Client: Which surface of the target does this minibinder cover? The target is a bacterial VRR-NUC domain-containing protein.

Target sequence: MASQKHQFIVGLVIKKIRQAGYEITAVDGKYPGLLGDKLPTPPTVLRHRPDVVGINEAGQVCIGEAKTEEDAFSKRTIEQIDDFSMLELNGFLCELTIGVPADIKTAFVSLLRSYGFISRKNINVFYVPSEIISDKTTKF

Starting binder: QKKKKMSKKQKAKLRKRLDKAQEIVMKRYAKQEENGELDDEDGQPFTFEELEEQFEMRFEQLIQAYNENN

A model of the two together, with the target as the first chain:
């Protein structure tokens, strides 16, 4: 089951991408409070299906990804970051926005550094406060 | 298939837990702002309005997730 934590982080990725001036064109899942009507599911891009896709007025594409502790350090994640951050569409390098739990920030920064992703200026990462997604706060 | 909705008592309990978490986060961000530490060196910061919206969004999302699974 896609975790409610993952779904929440996708919602934050949507908000960040819209704040950066993109219109959301595809999203994995339903976000009626944020997007109103249902949008299409994103297509597979290179090797992987992104969580969110947006486009701005200039035609530049932004790709959004939500990560949780369970998948942030996987080969899939490494491939997604590499694929999505090297993609050029409509004459632009795509922006990649990633939402990650703050608990794993140090380890995630180390991952980015070890694969050389730190130098890619089109990768934007934000860290979700642990208290908002903590099992302690949200579990019944 | 019959699903139970989160009760009024359960919603109040969830709200209280999220309010407590919100207080902790807001205090930390306020201290970081006071110290000039709210930049994007370690990632994109959230404004206080954004954090407030996140906690409201989380409340609604958790109710929805509960109702879908019960």
């Amino acid at each position: 089951m896609a975790s409610q934590k993952h779904q929440f982080i996708v919602g934050l990725v949507i908000k960040k991408i819209r704040q950066a001036g993109y219109e959301i064109t595809a999203v994995d899942g339903k976000y009626p409070g944020l997007l109103g009507d249902k949008l299409p599911t994103p297509p597979t891009v290179l090797r992987h299906r992104p969580d969110v896709v947006g486009i701005n007025e200039a035609g530049q594409v932004c790709i959004g990804e939500a990560k949780t502790e369970e998948d942030a350090f996987s080969k899939r994640t490494i491939e997604q970051i590499d694929d999505f951050s090297m993609l050029e569409l409509n004459g632009f390098l795509c922006e990649l926005t990633i939402g990650v739990p703050a608990d794993i920030k140090t380890a995630f920064v180390s991952l980015l550094r070890s694969y050389g992703f730190i130098s890619r200026k089109n990768i934007n990462v934000f860290y979700v406060p642990s208290e908002i997604i903590s099992d302690k706060t949200t579990k019944f | 298939q019959k699903k139970k909705k989160m009760s009024k008592k359960q919603k109040a309990k969830l709200r209280k837990r999220l309010d407590k978490a919100q207080e902790i986060v807001m205090k930390r961000y306020a201290k970081q702002e006071e110290n000039g530490e709210l930049d994007d060196e370690d990632g994109q910061p959230f404004t206080f309005e954004e954090l407030e919206e996140q906690f409201e969004m989380r409340f609604e999302q958790l109710i929805q997730a509960y109702n879908e699974n019960n």

Consultant: It covers the target's first helix, around Phe8 and Leu12, and the C-terminal stretch from Phe126 to Phe140, using two helices and the loop between them. Nothing here has been made or assayed: structures and binding effects alike are computed. Each round mutates the running best and is compared with it. Mutated residues are the binder's, and the residues they contact are the target's.

Client: What happens in the first round, with D42S, P45D and E53H?

Consultant: Asp42 grazes the target's Lys105 and Tyr127, Pro45 has no stable partner, and Glu53 forms a salt bridge with Lys15. Predicted binding is reduced. Ser42 gains contacts with Val109 and Tyr127, but His53 hardly reaches Lys15, and the lost charge pair probably outweighs that gain.

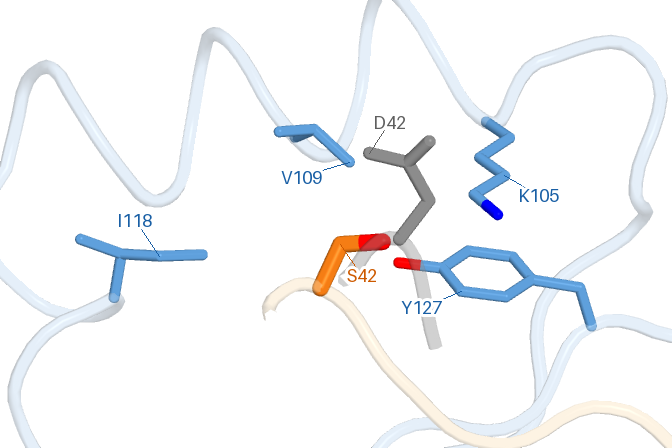
D42S near target Lys105, Val109 and Tyr127, with the old binder overlaid on the new pose (old side chain gray, new orange, target residues blue). Only one of the repeated predictions is pictured each time, with dashes for its possible hydrogen bonds; only those that persist from model to model count as bonds in the text.

Client: And D42F, Q54M and M57Y?

Consultant: Alongside the loosely placed Asp42, Gln54 rests on target Leu12, and Met57 on Phe8, Gly11 and Leu12. Predicted binding is improved, making this the running best. Phe42 packs against Val109, Arg113 and Ile118, with a backbone hydrogen bond to Tyr127. Met54 adds Pro129 and Ile132, while Tyr57 adds Lys15 and Leu34. All three cover more nonpolar surface, so any of them may contribute.

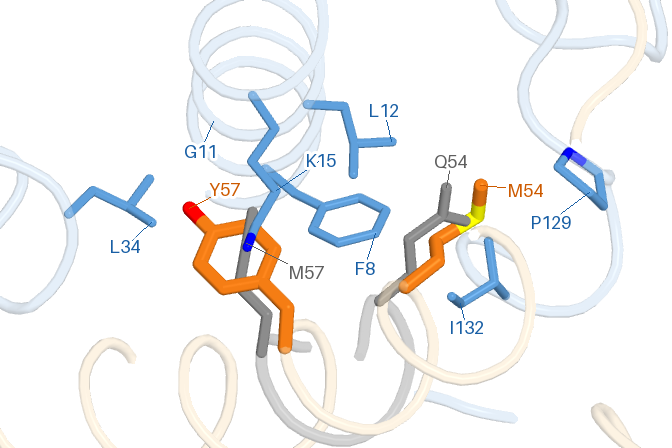
M57Y and Q54M among target Phe8, Leu12, Lys15, Leu34, Pro129 and Ile132.

Client: What about F42G, M54Q and Y57M?

Consultant: These replace the three residues just installed against the target's Val109, Pro129 and Leu34 and their neighbors. The result is reduced predicted binding. Gly42 has no side chain to bury, and positions 54 and 57 fall back to their original contacts, which supports the packing explanation.

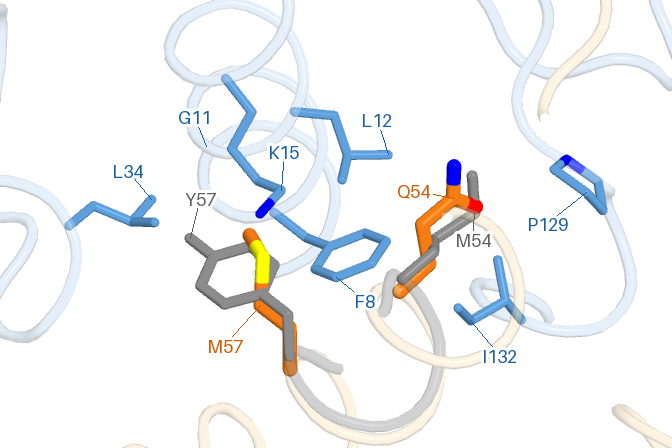
Y57M and M54Q beside target Leu12, Lys15, Leu34, Pro129 and Ile132.

Client: How do L18T and F46I fare?

Consultant: Leu18, in the binder's first helix, leans on target Thr137, and the loop's Phe46 on Lys16 and Phe126. Predicted binding is sharply reduced. Both replacements only brush the target. They are smaller and branch close to the backbone, so they probably cannot fill the same spaces.

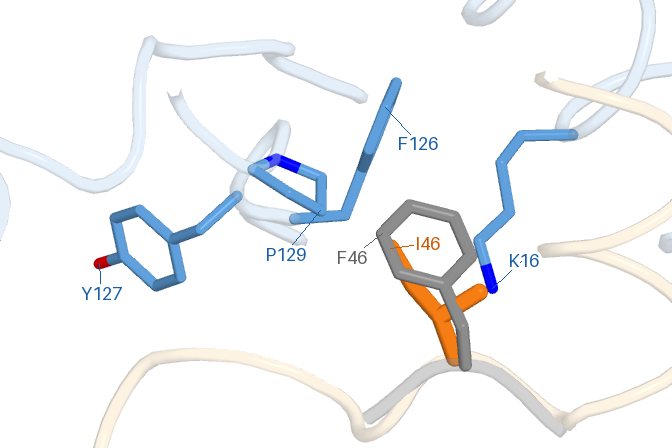
F46I near target Lys16, Phe126 and Tyr127.

Client: Next, G43I and L51I?

Consultant: Gly43 skims the target's Val125 and Tyr127, and Leu51 skims Pro129. Predicted binding is essentially unchanged, so the running best stays. Ile43 packs against Lys105 and Tyr127, while Ile51 has no lasting contact. The binder's Phe42 loses Val109 and its backbone hydrogen bond, perhaps canceling the gain next door.

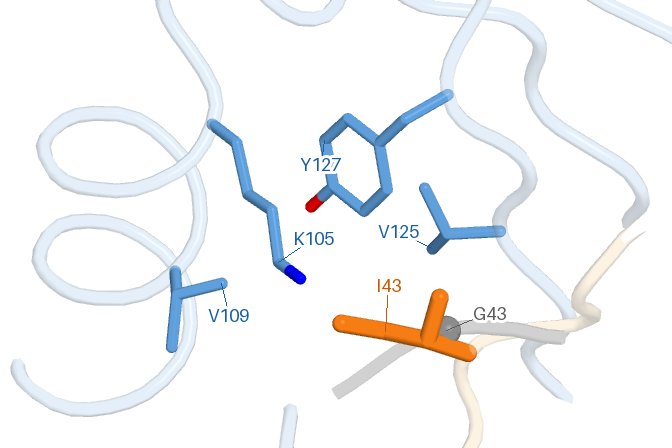
G43I beside target Lys105, Val125 and Tyr127.

Client: What do Q44I, F46H and E53D do?

Consultant: Gln44 makes a backbone-to-backbone hydrogen bond with target Val125, Phe46 lies against Lys16 and Phe126, and Glu53 pairs with Lys15. Together the mutations give improved predicted binding and are carried forward. Ile44 keeps the backbone bond and adds packing on Asn124. His46 still meets Phe126, but also hydrogen-bonds to Lys16 and the Tyr127 backbone, and Asp53 retains the salt bridge. The loop seems better fastened to the target's strand, though no single mutation can be credited.

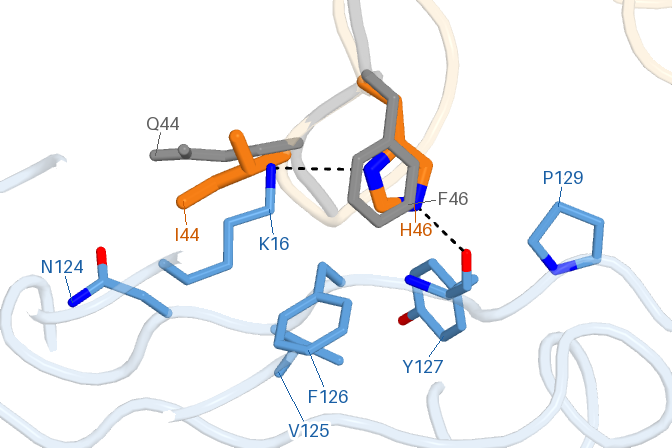
F46H and Q44I along target Asn124 to Tyr127, with Lys16 nearby.

Client: And D53E with Y57M?

Consultant: Asp53 pairs with target Lys15, and Tyr57 spans Phe8, Gly11, Leu12, Lys15 and Leu34. Here predicted binding is reduced. Glu53 preserves the salt bridge, whereas Met57 loses Lys15 and Leu34, and the binder's Met54 slips off Pro129 and Ile132. The missing aromatic ring is the likelier cause.

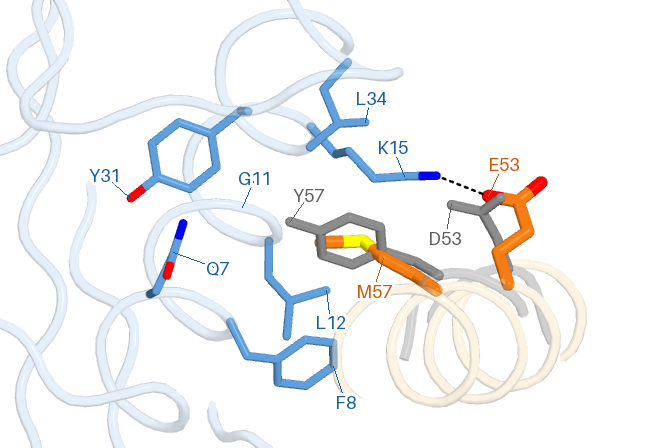
Y57M and D53E facing target Phe8, Leu12, Lys15 and Leu34.

Client: What comes of F42G, H46P and Y57M?

Consultant: Phe42 now sits among target Val109, Leu112, Ile118 and Val125, His46 holds Lys16, Phe126 and Tyr127, and Tyr57 covers the target's first helix. Predicted binding is greatly reduced. The binder shifts position, Gly42 and Met57 have no stable contacts, and Pro46 makes a backbone bond with Lys139 instead. Removing three rings probably leaves too little to hold the original arrangement.

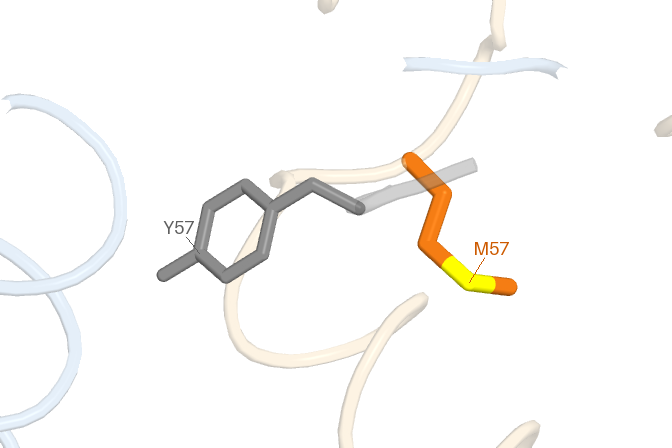
Y57M with the old binder overlaid on the new pose, and no target residue near enough to draw.

Client: How about F42M and L62Y?

Consultant: Phe42 occupies the hydrophobic patch around target Leu112, and Leu62 touches Thr138. This pair leaves predicted binding reduced. Tyr62 adds Gln4, Phe140 and a hydrogen bond to the Thr138 backbone, but Met42 keeps only Val109. A flexible nonpolar chain seems a poor substitute for the ring.

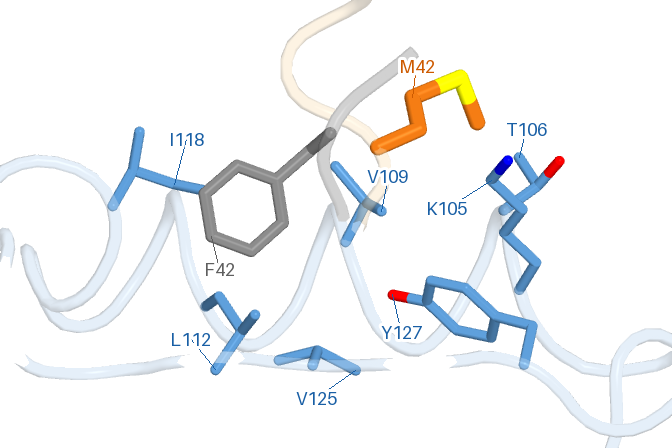
F42M near target Val109, Leu112, Ile118 and Val125.

Client: Then I24K, F42D and Y57M?

Consultant: Ile24 lies against target Glu131, while Phe42 and Tyr57 cover their patches around Leu112 and Leu12. Binding is predicted to be reduced. Lys24 packs on Glu131 without forming a salt bridge. Asp42 leaves the hydrophobic patch, as expected of a charged group, and Met57 loses Lys15, as does the binder's Asp53. These losses plausibly add up.

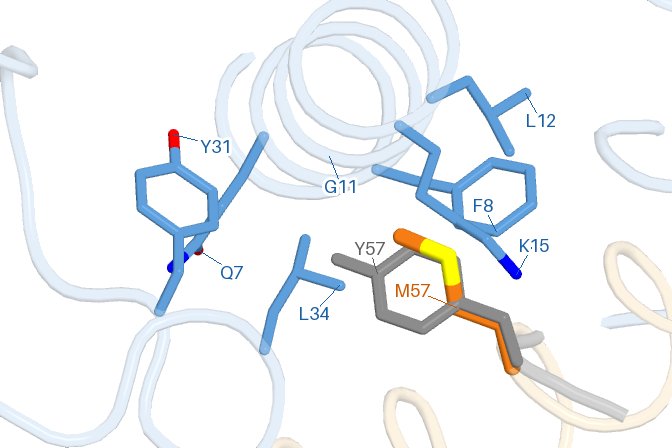
Y57M opposite target Phe8, Leu12, Lys15 and Leu34.

Client: And K31E, F42G and Y57M?

Consultant: The binder's Lys31 has no regular partner, and Phe42 and Tyr57 sit as before. Again, predicted binding is reduced. Glu31 makes no stable contact either, Gly42 just skims target Val125, and Met57 misses Lys15. Losing the two rings probably matters more than reversing the charge.

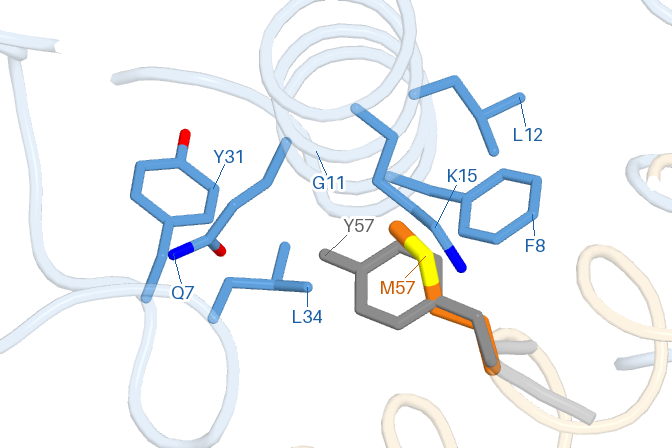
Y57M shown with target Phe8, Gly11, Leu12, Lys15 and Leu34.

Client: What is the effect of D40P and A65H?

Consultant: Neither Asp40 in the loop nor Ala65 in the binder's second helix touches the target consistently. Predicted binding is improved, and this becomes the running best. Pro40 packs against target Tyr127, and His65 against Gln4. The binder's Glu41 switches its salt bridge from Lys105 to Arg113, and its Phe42 also reaches Ile123. The added edge contacts may explain the gain, and proline may also stiffen the loop.

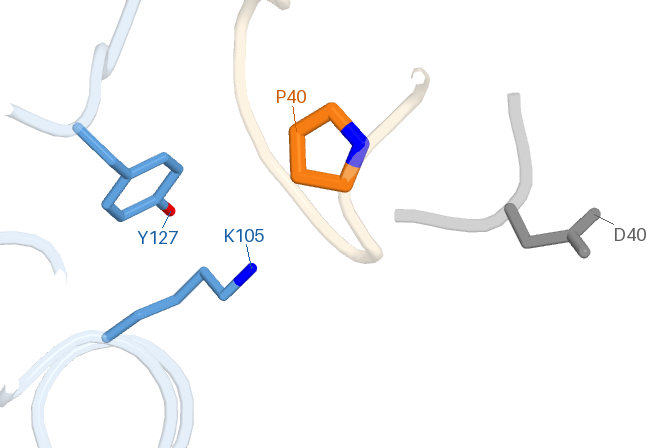
D40P near target Lys105 and Tyr127, with the old binder overlaid on the new pose.

Client: What about F42Y, E50M and R58H?

Consultant: Phe42 fills its patch, and Glu50 pairs with target Lys16. Arg58 packs on Phe8 and Ile132 and hydrogen-bonds to Gln4 and the Ile132 backbone. Predicted binding is strongly reduced. Tyr42 retains only Val109, perhaps because its hydroxyl suits the nonpolar site poorly. Met50 touches Lys16 without a charge to pair with it, and the shorter His58 loses Gln4. The drop may reflect all three.

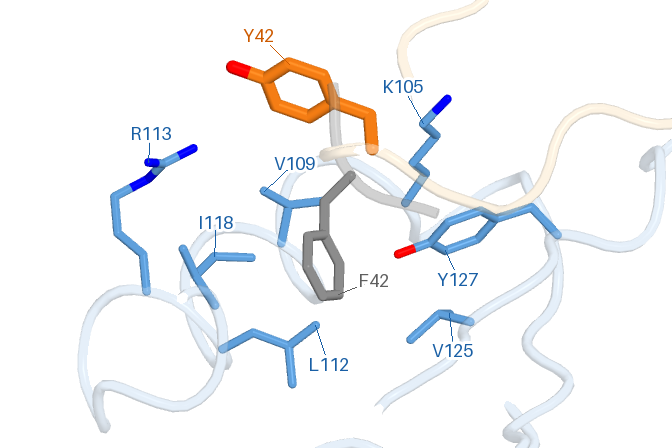
F42Y near target Val109, Leu112, Ile118 and Val125.

Client: How do I44M, F55M and H65L turn out?

Consultant: Ile44 lies along target Asn124 and Val125, Phe55 meets Ile132, and His65 meets Gln4. The outcome is much reduced predicted binding. Met55 and Leu65 keep their partners, but Met44 loses both its packing and its backbone bond. The binder's Pro40 also leaves Tyr127, suggesting that the loop has loosened from the strand.

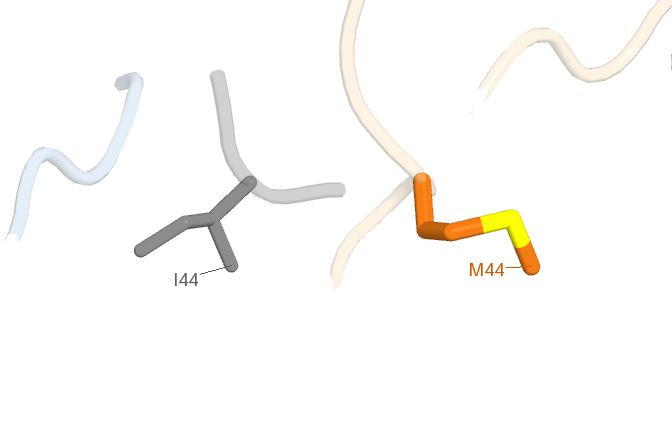
I44M with the old binder overlaid on the new pose, and no target residue within drawing range.

Client: And L14D with H46Y?

Consultant: Leu14 packs against target Phe140, while His46 touches Phe126 and bonds to the Tyr127 backbone. Predicted binding is reduced by a wide margin. The binder shifts, Asp14 loses its contact, and Tyr46 keeps the hydrogen bond but loses Phe126. A carboxylate is a poor partner for phenylalanine, and tyrosine may be too long for position 46.

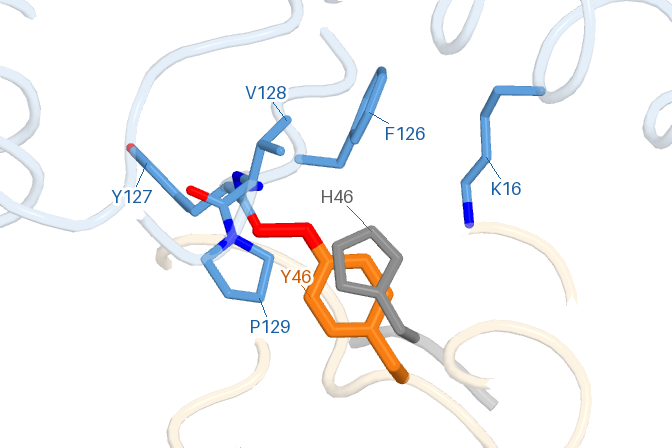
H46Y beside target Lys16, Phe126 and Tyr127.

Client: What happens with R28A, F42N and M54N?

Consultant: Arg28 forms a salt bridge with target Glu131, Phe42 is in its patch, and Met54 spans Leu12, Pro129 and Ile132. With these, predicted binding is reduced. Ala28 cannot make the bridge, Asn42 only grazes Lys105 and Tyr127, and Asn54 keeps just Leu12. Short polar side chains appear ill suited to both hydrophobic sites.

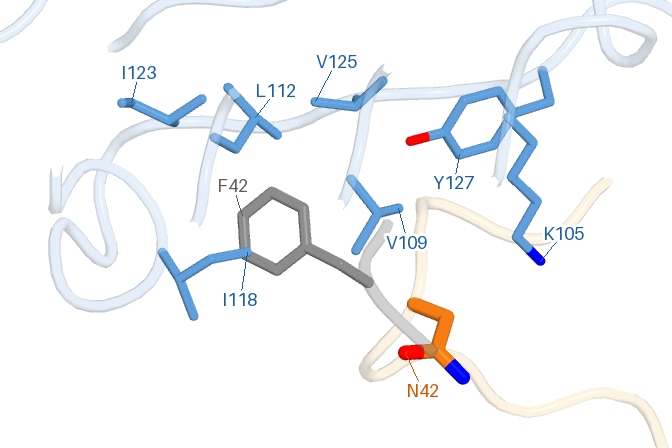
F42N near target Val109, Leu112, Ile118, Ile123 and Val125.

Client: How about L14Q, G43M and H46D?

Consultant: Leu14 contacts target Phe140, Gly43 lightly touches Val125 and Tyr127, and His46 engages Phe126 and Tyr127. Predicted binding is drastically reduced. No reliable bound arrangement emerges, so there are no new contacts to explain it. Lost packing at positions 14 and 46 is only a guess.

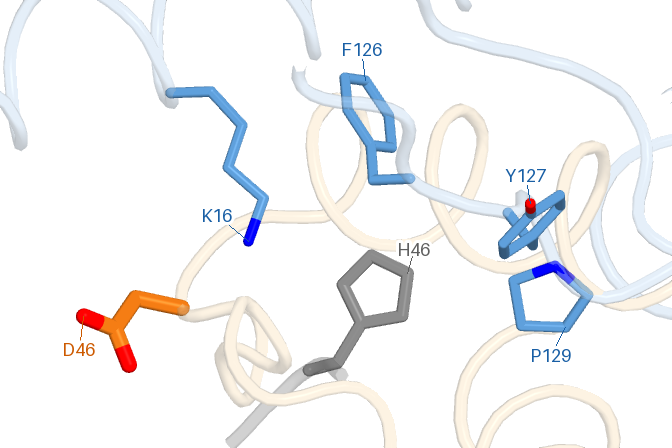
H46D near target Lys16, Phe126 and Tyr127, with the variant overlaid on the earlier design's pose.

Client: And F42M, Q61E and Y66D?

Consultant: Phe42 covers its patch, Gln61 packs on target Phe8 and bonds to the Gln4 backbone, and Tyr66 has no stable partner. Predicted binding is heavily reduced. Met42 contacts only Lys105 and Val109, and Asp66 finds no partner. Glu61 keeps Phe8 but loses the hydrogen bond, probably because it lacks glutamine's amide donor. That loss may compound the poorer packing at 42.

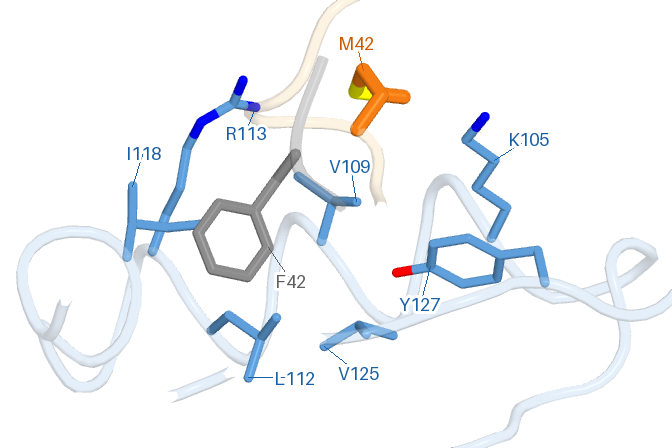
F42M among target Lys105, Val109, Leu112 and Ile118.

Client: What do L18F, F55Y and Q61R bring?

Consultant: Leu18 rests on target Thr137, Phe55 on Ile132, and Gln61 engages Gln4 and Phe8. They bring a large reduction in predicted binding. Phe18 and Tyr55 keep their partners, but Arg61 only brushes Gln7 and Pro32. The binder's Gln10, Ile24 and Pro40 also lose contacts, so the bulkier residues may disturb the overall fit.

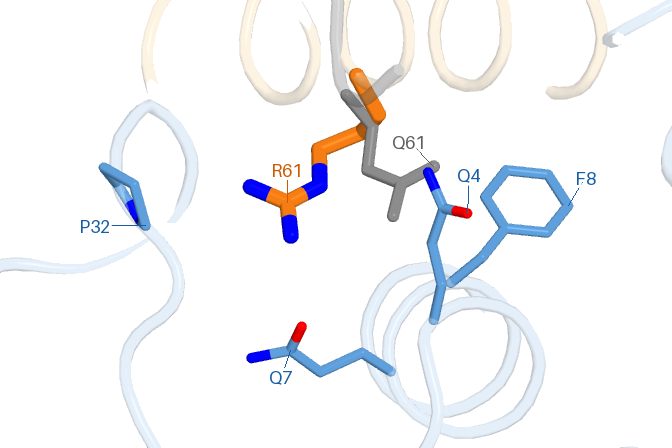
Q61R near target Gln4, Gln7, Phe8 and Pro32.

Client: Which design is best overall?

Consultant: The one from round twelve, carrying D40P, D42F, Q44I, F46H, E53D, Q54M, M57Y and A65H. Its predicted binding is greatly improved over the start, and its interface is modeled with confidence.

Final binder: QKKKKMSKKQKAKLRKRLDKAQEIVMKRYAKQEENGELDPEFGIPHTFEELEDMFEYRFEQLIQHYNENN

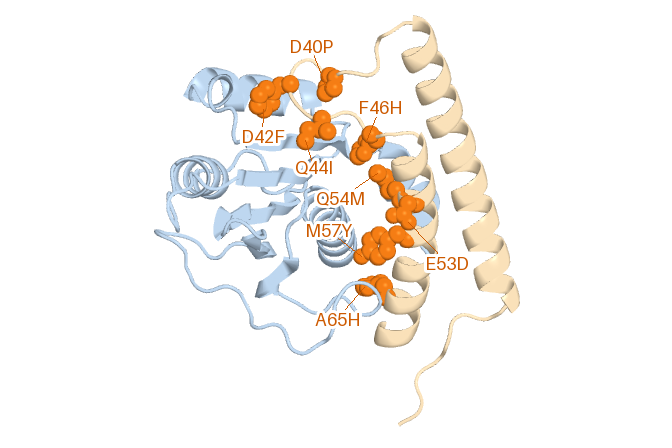
The final complex, with the target pale blue, the binder pale orange and side chains that differ from the start as orange spheres.

Client: So what does this target want from a binder?

Consultant: The predictions favor covering two hydrophobic regions and fastening the loop to the strand between them. Binder Phe42 suits the patch of target Val109, Leu112, Ile118, Ile123 and Val125. Binder Met54 and Tyr57 supply a long nonpolar chain and a broad ring around target Leu12. In the loop, binder Pro40, Ile44 and His46 provide packing and hydrogen bonds along target Asn124 to Tyr127.

Around these, the favored design has acids at binder positions 50 and 53 for target Lys16 and Lys15, and Arg28 for target Glu131. Binder Arg58 and Gln61 hydrogen-bond to target Gln4, with His65 packing alongside, while binder Leu14 and Leu18 cover target Phe140 and Thr137.

The predictions argue against replacing the binder's Phe42, even with tyrosine or methionine, against methionine at 44 or 57, and against polar residues at 14 or 54. They also disfavor breaking the salt bridges or putting a charge at 61. Position 46 seems to accept histidine or phenylalanine, but none of the other residues tried. Since mutations always came in groups, each single-position preference remains an inference.